# Reading a nanobody interface, one mutation at a time

The target is a YbhB/YbcL family Raf kinase inhibitor-like protein from Lacticaseibacillus. The binder is a nanobody (VHH) of 124 residues, with three variable loops called CDR1, CDR2 and CDR3.

Target sequence: MSSLLVSSPDFRDGHTMRYANSAWGGDQSPEIHVMGIPARTATMAVTMVDADVLGHRTLPHWVIWNIDPRDRIPSHILPGAHVNEIAGAIQGDVLGRHGYRGPKPTWLRRVTHHYVFTVYALDTRLPLPSGASYHDFMRSIHGHVLRYGSLTGLFSPANK

Starting nanobody: QVQLVESGGSLVQPGGSLRLSCAASGRTDDIFSVGWFRQAPGKEREFVAAIDLILGDTNYADSAKGRFTLSRDNTKNTVYLQMNSLKPDDTAVYYCAASDVVILSTRPSNKKYWGQGTQVTVSS

Folding the sequences together gives this model.
Amino acid sequence: MSSLLVSSPDFRDGHTMRYANSAWGGDQSPEIHVMGIPARTATMAVTMVDADVLGHRTLPHWVIWNIDPRDRIPSHILPGAHVNEIAGAIQGDVLGRHGYRGPKPTWLRRVTHHYVFTVYALDTRLPLPSGASYHDFMRSIHGHVLRYGSLTGLFSPANK
Amino acid sequence: QVQLVESGGSLVQPGGSLRLSCAASGRTDDIFSVGWFRQAPGKEREFVAAIDLILGDTNYADSAKGRFTLSRDNTKNTVYLQMNSLKPDDTAVYYCAASDVVILSTRPSNKKYWGQGTQVTVSS
Repeated sequence: MSSLLVSSPDFRDGHTMRYANSAWGGDQSPEIHVMGIPARTATMAVTMVDADVLGHRTLPHWVIWNIDPRDRIPSHILPGAHVNEIAGAIQGDVLGRHGYRGPKPTWLRRVTHHYVFTVYALDTRLPLPSGASYHDFMRSIHGHVLRYGSLTGLFSPANK
Repeated sequence: QVQLVESGGSLVQPGGSLRLSCAASGRTDDIFSVGWFRQAPGKEREFVAAIDLILGDTNYADSAKGRFTLSRDNTKNTVYLQMNSLKPDDTAVYYCAASDVVILSTRPSNKKYWGQGTQVTVSS
């Protein structure tokens, strides 16, 4: 039984994300707080996916790995394969960018999308190169996950 | 690609039990969760239960809680749905589905691979 407890000061689980977290507001990743990190954790990772994309797909919006264990991941992690804000961390290629891509609901009018952030505690550092895809990341963590937890943000077209 | 094959559906009396199997083959390292859905005649496909293939965490629909149990056999790439205390309302075609994320989503639209289904009929 146990999961990481994942939260953000930017929004509550199951509630609307900030405008700044969206593509309209500059693709600023939210600050993420994590509790319950196992003592033997070697690295952490975060993914964000749009769970509501048509065509029976999950659309990745963010993959970042090799984060040294910490209970706070800062907001507004900048694009780039190497993460200046977190030494050693690497961002994968999603939607043509090494970095966080916020919600952009103009593609799906009047529909609220669920964006799921998942934090993984891993027992190893991943030898995965920059430019790796979401699926490359997911295959690399098989057998290495000690614990994970999630936080869901909502986003829909602004009413005004 | 991943192929999913369900088995174990049959006719059973109310109060009976069945064990459904979902066997995965092909690129099974590309799937990270498996779910069961069901569709009764004239109704929409509905969520029953799901399990992640990383830690074995589960999610059950309210109609399944306490009666149905998911398990898996990693050596056979197979997920099982043990169904106890079956009721006529459980009559449906049961489908397994797989996803490339660990999220235990209840929405059919989030599933990448589907099996062809197995019929479960509960009647006296």

The site on the target spans strands bearing Val49, Tyr120 and Tyr148, a helical stretch that includes His135, Met138 and Arg139, and a loop running from Ala51 to Thr58. Residues are numbered sequentially along each chain, without an antibody numbering scheme.

Nothing here is measured experimentally: all structures and outcomes are computational predictions. Each variant is compared with the parent, meaning the best design up to that point. The first parent is the starting nanobody, which cannot be placed on the target with confidence.

## Across the binding loops

How does the nanobody fare with lysine in place of Arg107, in CDR3?

Result: The variant underperforms the parent in silico, so Arg107 stays. Lysine keeps the positive charge but replaces a flat guanidinium group with a compact amine. Neither design has a reliable placement on the target, so contacts cannot explain the difference.

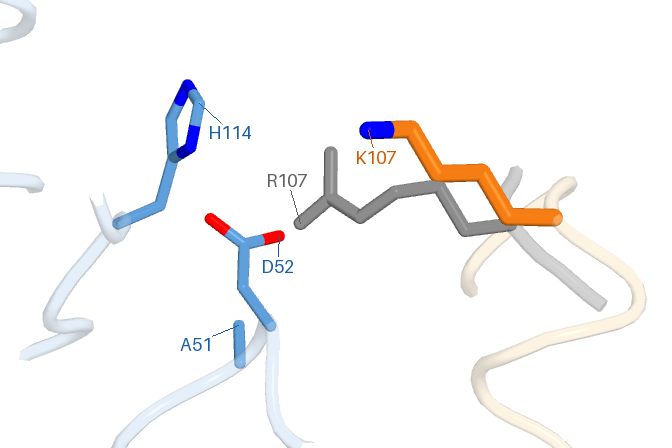
Lysine (orange) in place of binder Arg107 (gray), with target Ala51, Asp52 and His114 in blue. The close-ups each come from a single predicted structure, whose polar contacts are dashed; some don't hold up in repeat predictions, and the text doesn't count them.

What happens with serine in place of Leu55, in CDR2?

Result: In silico, it underperforms, and Leu55 is retained. A branched hydrocarbon side chain gives way to a small polar one. The loss of nonpolar surface may matter, though the binding geometry is uncertain both before and after.

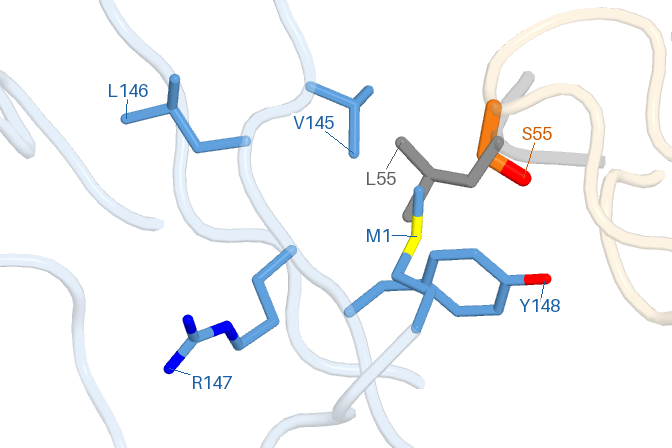
Serine in place of binder Leu55, with target Met1, Val145, Leu146, Arg147 and Tyr148.

What is the effect of serine in place of Phe32, in CDR1?

Result: This variant underperforms in silico and is set aside. The mutation removes an entire aromatic ring, but with neither design docked convincingly, no particular lost contact can be blamed.

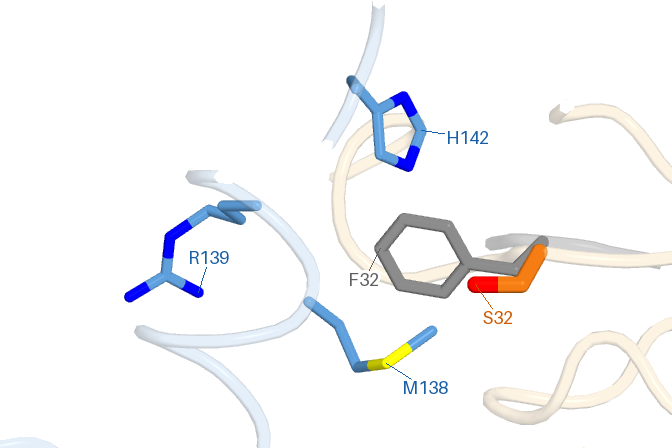
Serine in place of binder Phe32, with target Met138, Arg139 and His142.

How does lysine in place of Asp30, also in CDR1, compare?

Result: The two designs are about level in silico, and the parent stands. The charge flips from negative to positive, and the new lysine only grazes target His135. The parent offers no dependable contacts for comparison.

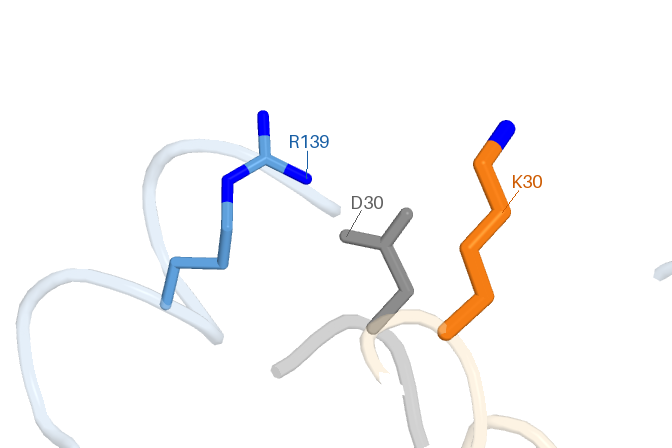
Lysine in place of binder Asp30, with target Arg139.

## CDR3 and the target's strands

What follows from isoleucine in place of Val101, in CDR3?

Result: The variant outperforms the parent in silico, and Ile101 is carried forward. Where the valine design has no settled position, this one rests Ile101 against target Val49 and Thr58. Isoleucine is one carbon larger, and the added reach probably helps it meet the methyl groups of those residues.

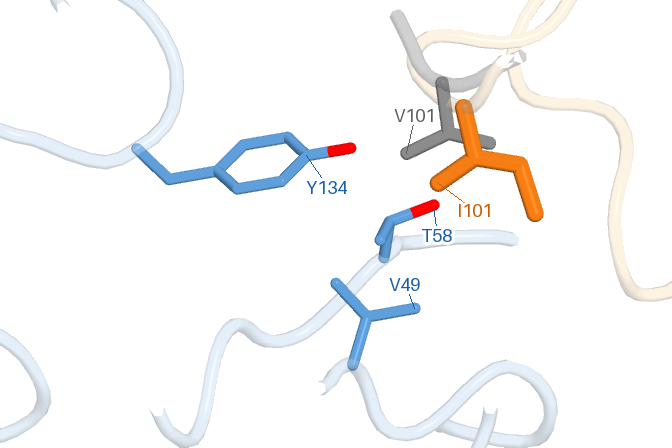
Isoleucine in place of binder Val101, with target Val49, Thr58 and Tyr134.

How does CDR3 respond to aspartate in place of Arg107?

Result: The mutation yields a design that underperforms in silico, and it is dropped. Arg107 lies against target His114, whereas aspartate keeps no consistent contact with the target. Since lysine also does worse here, arginine's length and guanidinium group may count for more than positive charge alone.

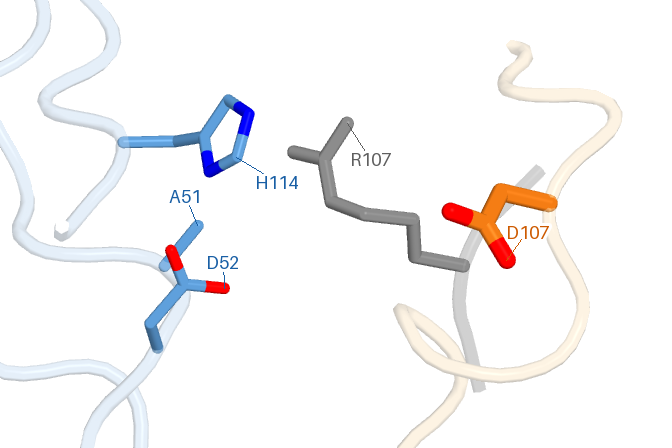
Aspartate in place of binder Arg107, with target Ala51, Asp52 and His114.

What about leucine in place of Ile103, in the same loop?

Result: It underperforms by a wide margin in silico, so Ile103 remains. In the parent, isoleucine sits against target Val116 and Ser150; with leucine, the complex is no longer modelled reliably. The two side chains are isomers, which suggests that the position of the branch matters, either for fit or for the shape of the loop.

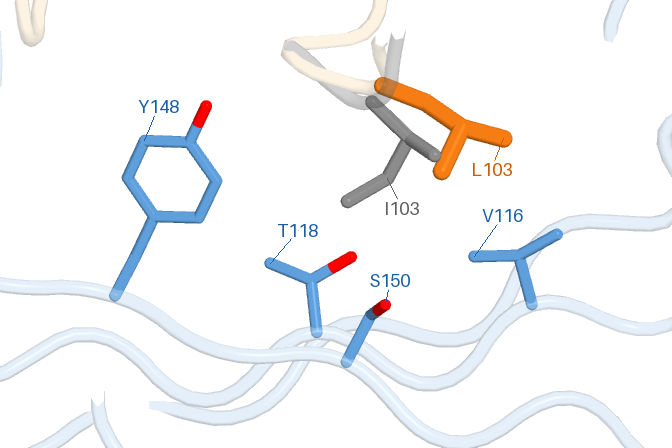
Leucine in place of binder Ile103, overlaid on the parent's pose, with target Val116, Thr118, Tyr148 and Ser150.

## CDR2 and the surface around target Val145

What comes of glutamate in place of Asp57, in CDR2?

Result: The variant roughly matches the parent in silico and is not adopted. Aspartate touches target Met1, while the longer glutamate just brushes target Ser2. Either acid seems acceptable beside the start of the target chain.

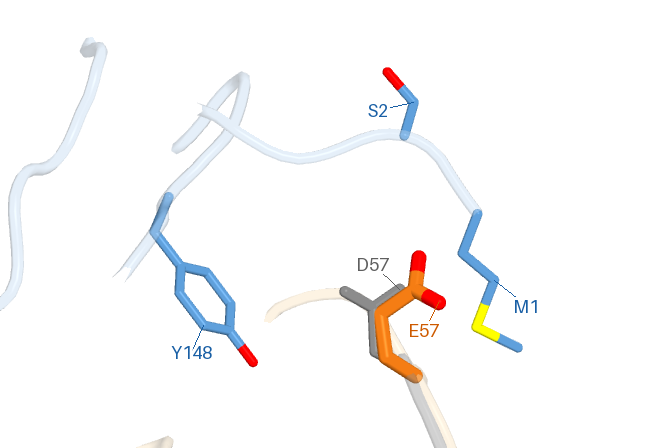
Glutamate in place of binder Asp57, with target Met1, Ser2 and Tyr148.

How does tryptophan in place of Ile54, in CDR2, perform?

Result: Compared with the parent, it underperforms in silico and is discarded. Ile54 makes a hydrophobic contact with target Val145, but the tryptophan variant has no trustworthy placement. Its fused double ring may be too bulky for the space available.

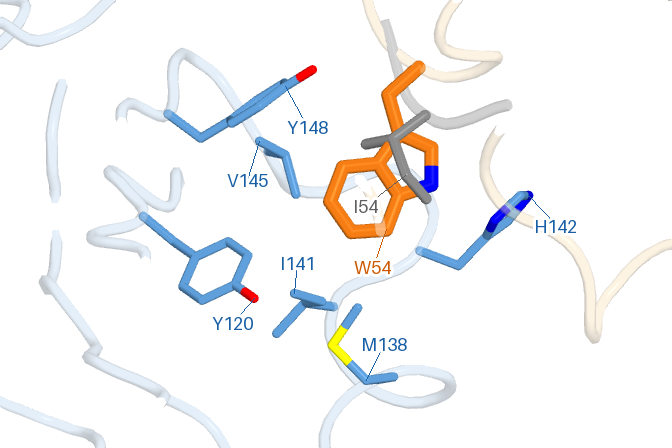
Tryptophan in place of binder Ile54, with target Tyr120, Met138, Ile141, His142, Val145 and Tyr148.

What does tyrosine in place of Leu55, the next CDR2 residue, do?

Result: This design heavily underperforms in silico, and leucine stays. Leu55 nestles among target Met1, Val145, Arg147 and Tyr148, whereas tyrosine leaves the binding geometry unresolved. Taken with the serine variant, this points to a need for a medium-sized aliphatic side chain.

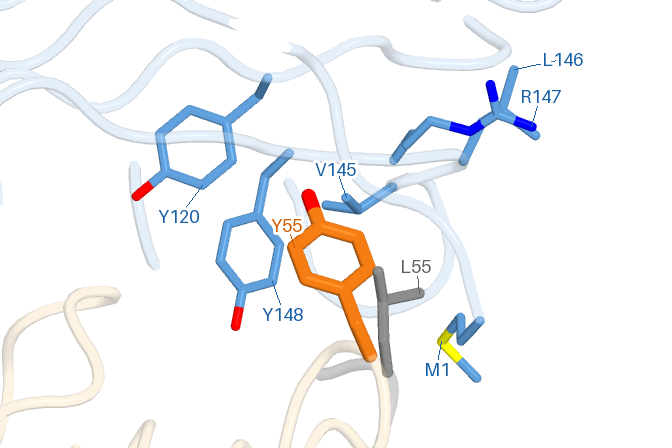
Tyrosine in place of binder Leu55, overlaid on the parent's pose, with target residues including Met1, Val145, Arg147 and Tyr148.

Where does phenylalanine in place of Ile54 leave the nanobody?

Result: It outperforms the parent in silico and takes over that role. Isoleucine reaches only target Val145; phenylalanine keeps that contact and spreads across target Met138, Ile141 and His142. A backbone hydrogen bond also appears between binder Ser109 and target His56. A single flat ring plausibly covers this largely nonpolar patch better than isoleucine does, without tryptophan's bulk.

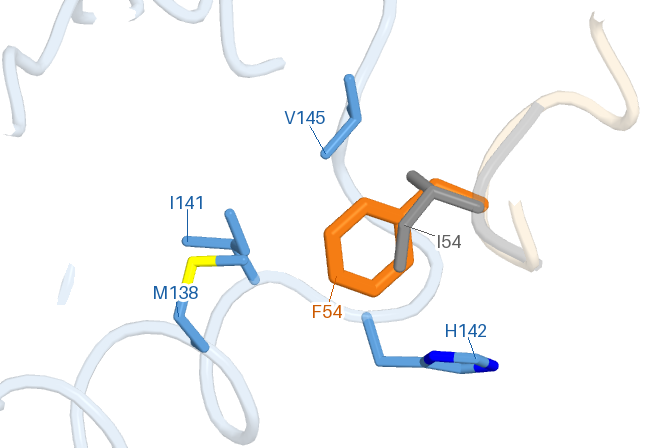
Phenylalanine in place of binder Ile54, with target Met138, Ile141, His142 and Val145.

## CDR3 and CDR1 along the target's loop, strands and helix

What is the outcome with histidine in place of Lys112, in CDR3?

Result: In silico, the variant far outperforms the parent, and His112 is carried forward. Lysine merely skims target His56, while His112 forms a backbone hydrogen bond with it. Elsewhere, binder Asp30 gains a salt bridge to target Arg57, binder Asp100 settles against that same arginine, and binder Phe32 meets target Arg139. In exchange, binder Ile103 leaves target Val116 and Ser150, and binder Ser109 loses its bond to target His56. The benefit may therefore come from a wider resettling of the interface, perhaps helped by removing a positive charge near the loop that carries target Arg57.

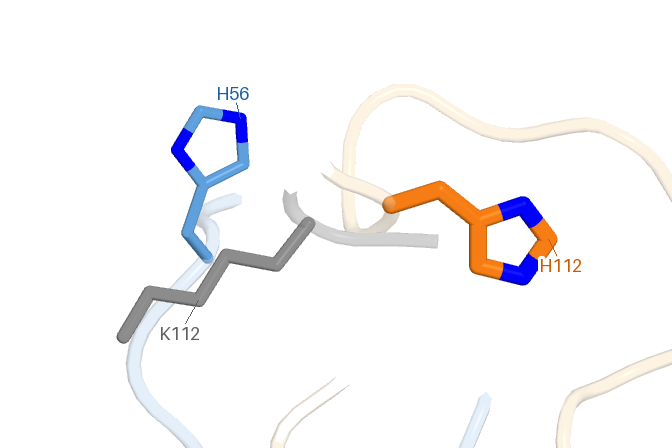
Histidine in place of binder Lys112, with target His56.

How does leucine in place of Ile101, in CDR3, measure up?

Result: The comparison is about even in silico, so Ile101 is kept. In this parent, isoleucine contacts target Val49. Leucine touches both Val49 and target Thr58, and binder Asn110 gains a backbone hydrogen bond to target His56. The added contacts bring no clear advantage, and position 101 appears to accept either isomer.

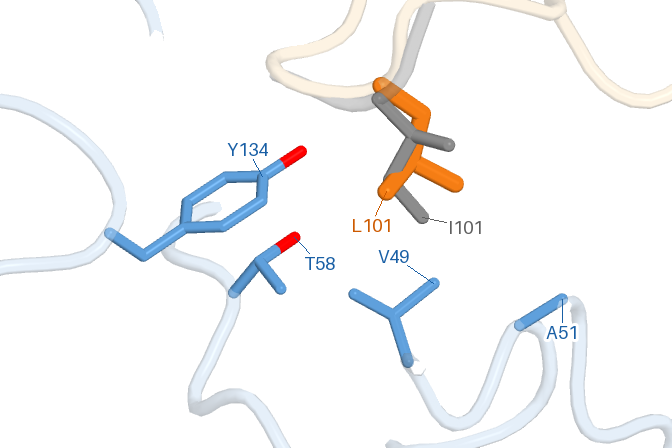
Leucine in place of binder Ile101, with target Val49, Ala51, Thr58 and Tyr134.

What happens when CDR1 carries methionine in place of Phe32?

Result: The variant underperforms sharply in silico and is left behind. Phe32 lies against Met138 and Arg139 on the target helix, but with methionine the nanobody's placement becomes uncertain. As serine also does worse, the rigid ring seems to offer a surface that neither a small polar group nor a flexible nonpolar chain supplies.

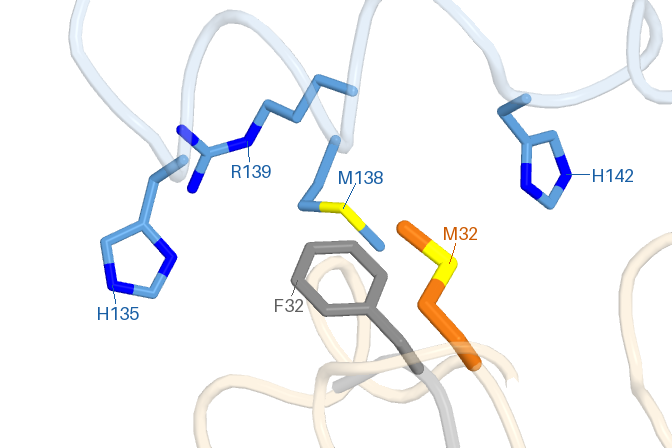
Methionine in place of binder Phe32, with target His135, Met138, Arg139 and His142.

And with glutamate in place of Asp29, nearby in CDR1?

Result: Performance in silico is essentially unchanged, and Asp29 stays. Both acids rest against the positively charged target Arg139. Binder Phe32 loses its own contact with that arginine, at no evident cost.

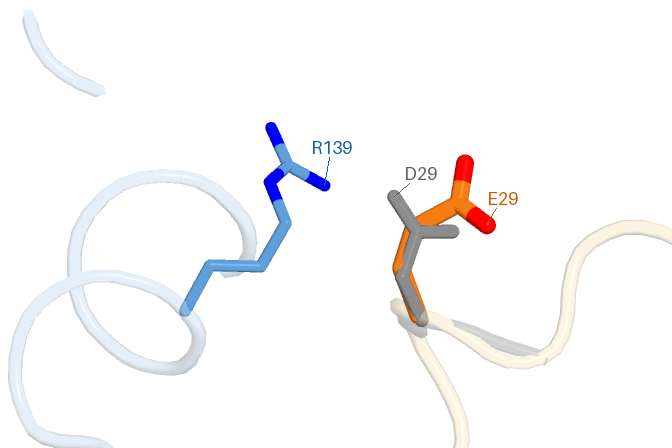
Glutamate in place of binder Asp29, with target Arg139.

How does histidine in place of Tyr113, in CDR3, affect the design?

Result: With this mutation the nanobody underperforms in silico, so tyrosine is retained. Either ring leans on target His56, but in the variant binder Arg107 loses both its hydrogen bond and its packing with target His114. The cost may be indirect, with tyrosine helping to hold CDR3 in position.

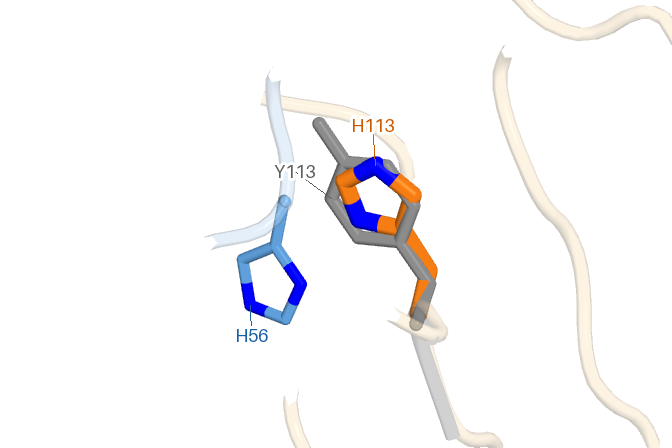
Histidine in place of binder Tyr113, with target His56.

What results from tyrosine in place of Ile101, in CDR3?

Result: It greatly underperforms the parent in silico and is not kept. Tyrosine preserves the contact with target Val49 and also reaches target Ala51 and Val116. However, hydrogen bonds disappear between binder Arg107 and target His114, and between binder Lys111 and target Thr58. The large ring probably displaces the rest of the loop, so a residue can touch more of the target while the design as a whole suffers.

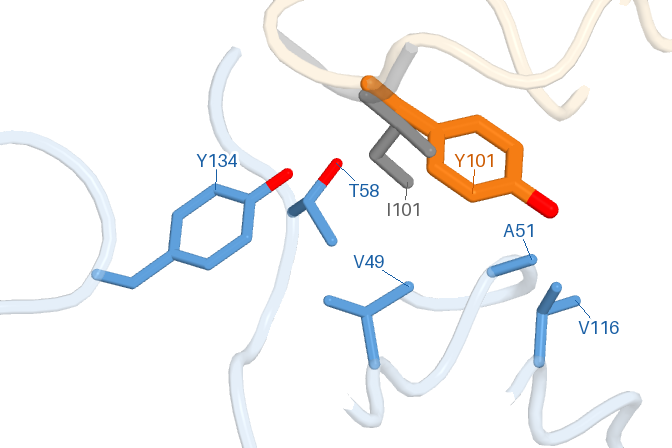
Tyrosine in place of binder Ile101, with target Val49, Ala51, Thr58, Val116 and Tyr134.

## The whole interface

The best design combines isoleucine in place of Val101, phenylalanine in place of Ile54 and histidine in place of Lys112. It far outperforms the starting nanobody in silico, and its interface is predicted with confidence.

Final nanobody: QVQLVESGGSLVQPGGSLRLSCAASGRTDDIFSVGWFRQAPGKEREFVAAIDLFLGDTNYADSAKGRFTLSRDNTKNTVYLQMNSLKPDDTAVYYCAASDIVILSTRPSNKHYWGQGTQVTVSS

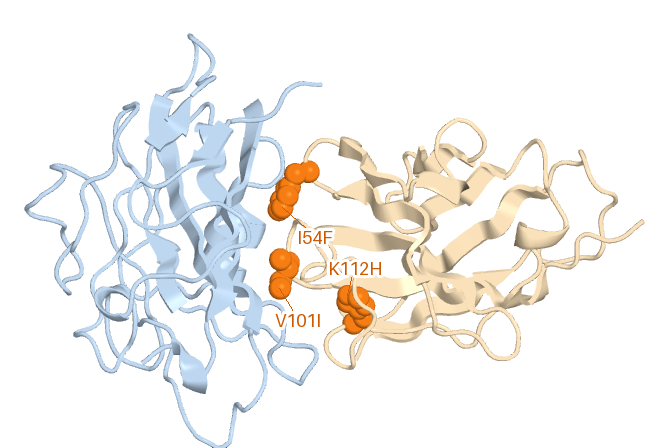
The final complex, with the target pale blue, the binder pale orange, and binder Phe54, Ile101 and His112 as orange spheres.

The predictions favor closely fitted hydrophobic side chains. On the binder, that means phenylalanine at 32 and 54 against the region around target Met138, leucine at 55 along target Val145 to Tyr148, isoleucine or leucine at 101 over target Val49, and isoleucine at 103, which ends up beside target Tyr148.

Around these, the favored design matches charges and hydrogen bonds. Binder Arg107 forms a salt bridge with target Asp52 and a hydrogen bond with target His114, while binder Lys111, His112 and Tyr113 engage the loop around target His56. Binder Asp100 hydrogen-bonds to target Thr58 and His135, and binder Asp52 to target Tyr148, although no variant tests either aspartate. Binder Asp30 pairs with target Arg57 and Arg139, but its importance is uncertain, since reversing its charge in the starting design changes little.

The predictions tolerate either acid at binder positions 29 and 57. They disfavor oversized rings (tryptophan at 54, tyrosine at 55 or 101), serine at 55, loss of the ring at 32, and aspartate at 107. Even mild-looking mutations are best avoided at some positions: leucine at 103, lysine at 107 and histidine at 113.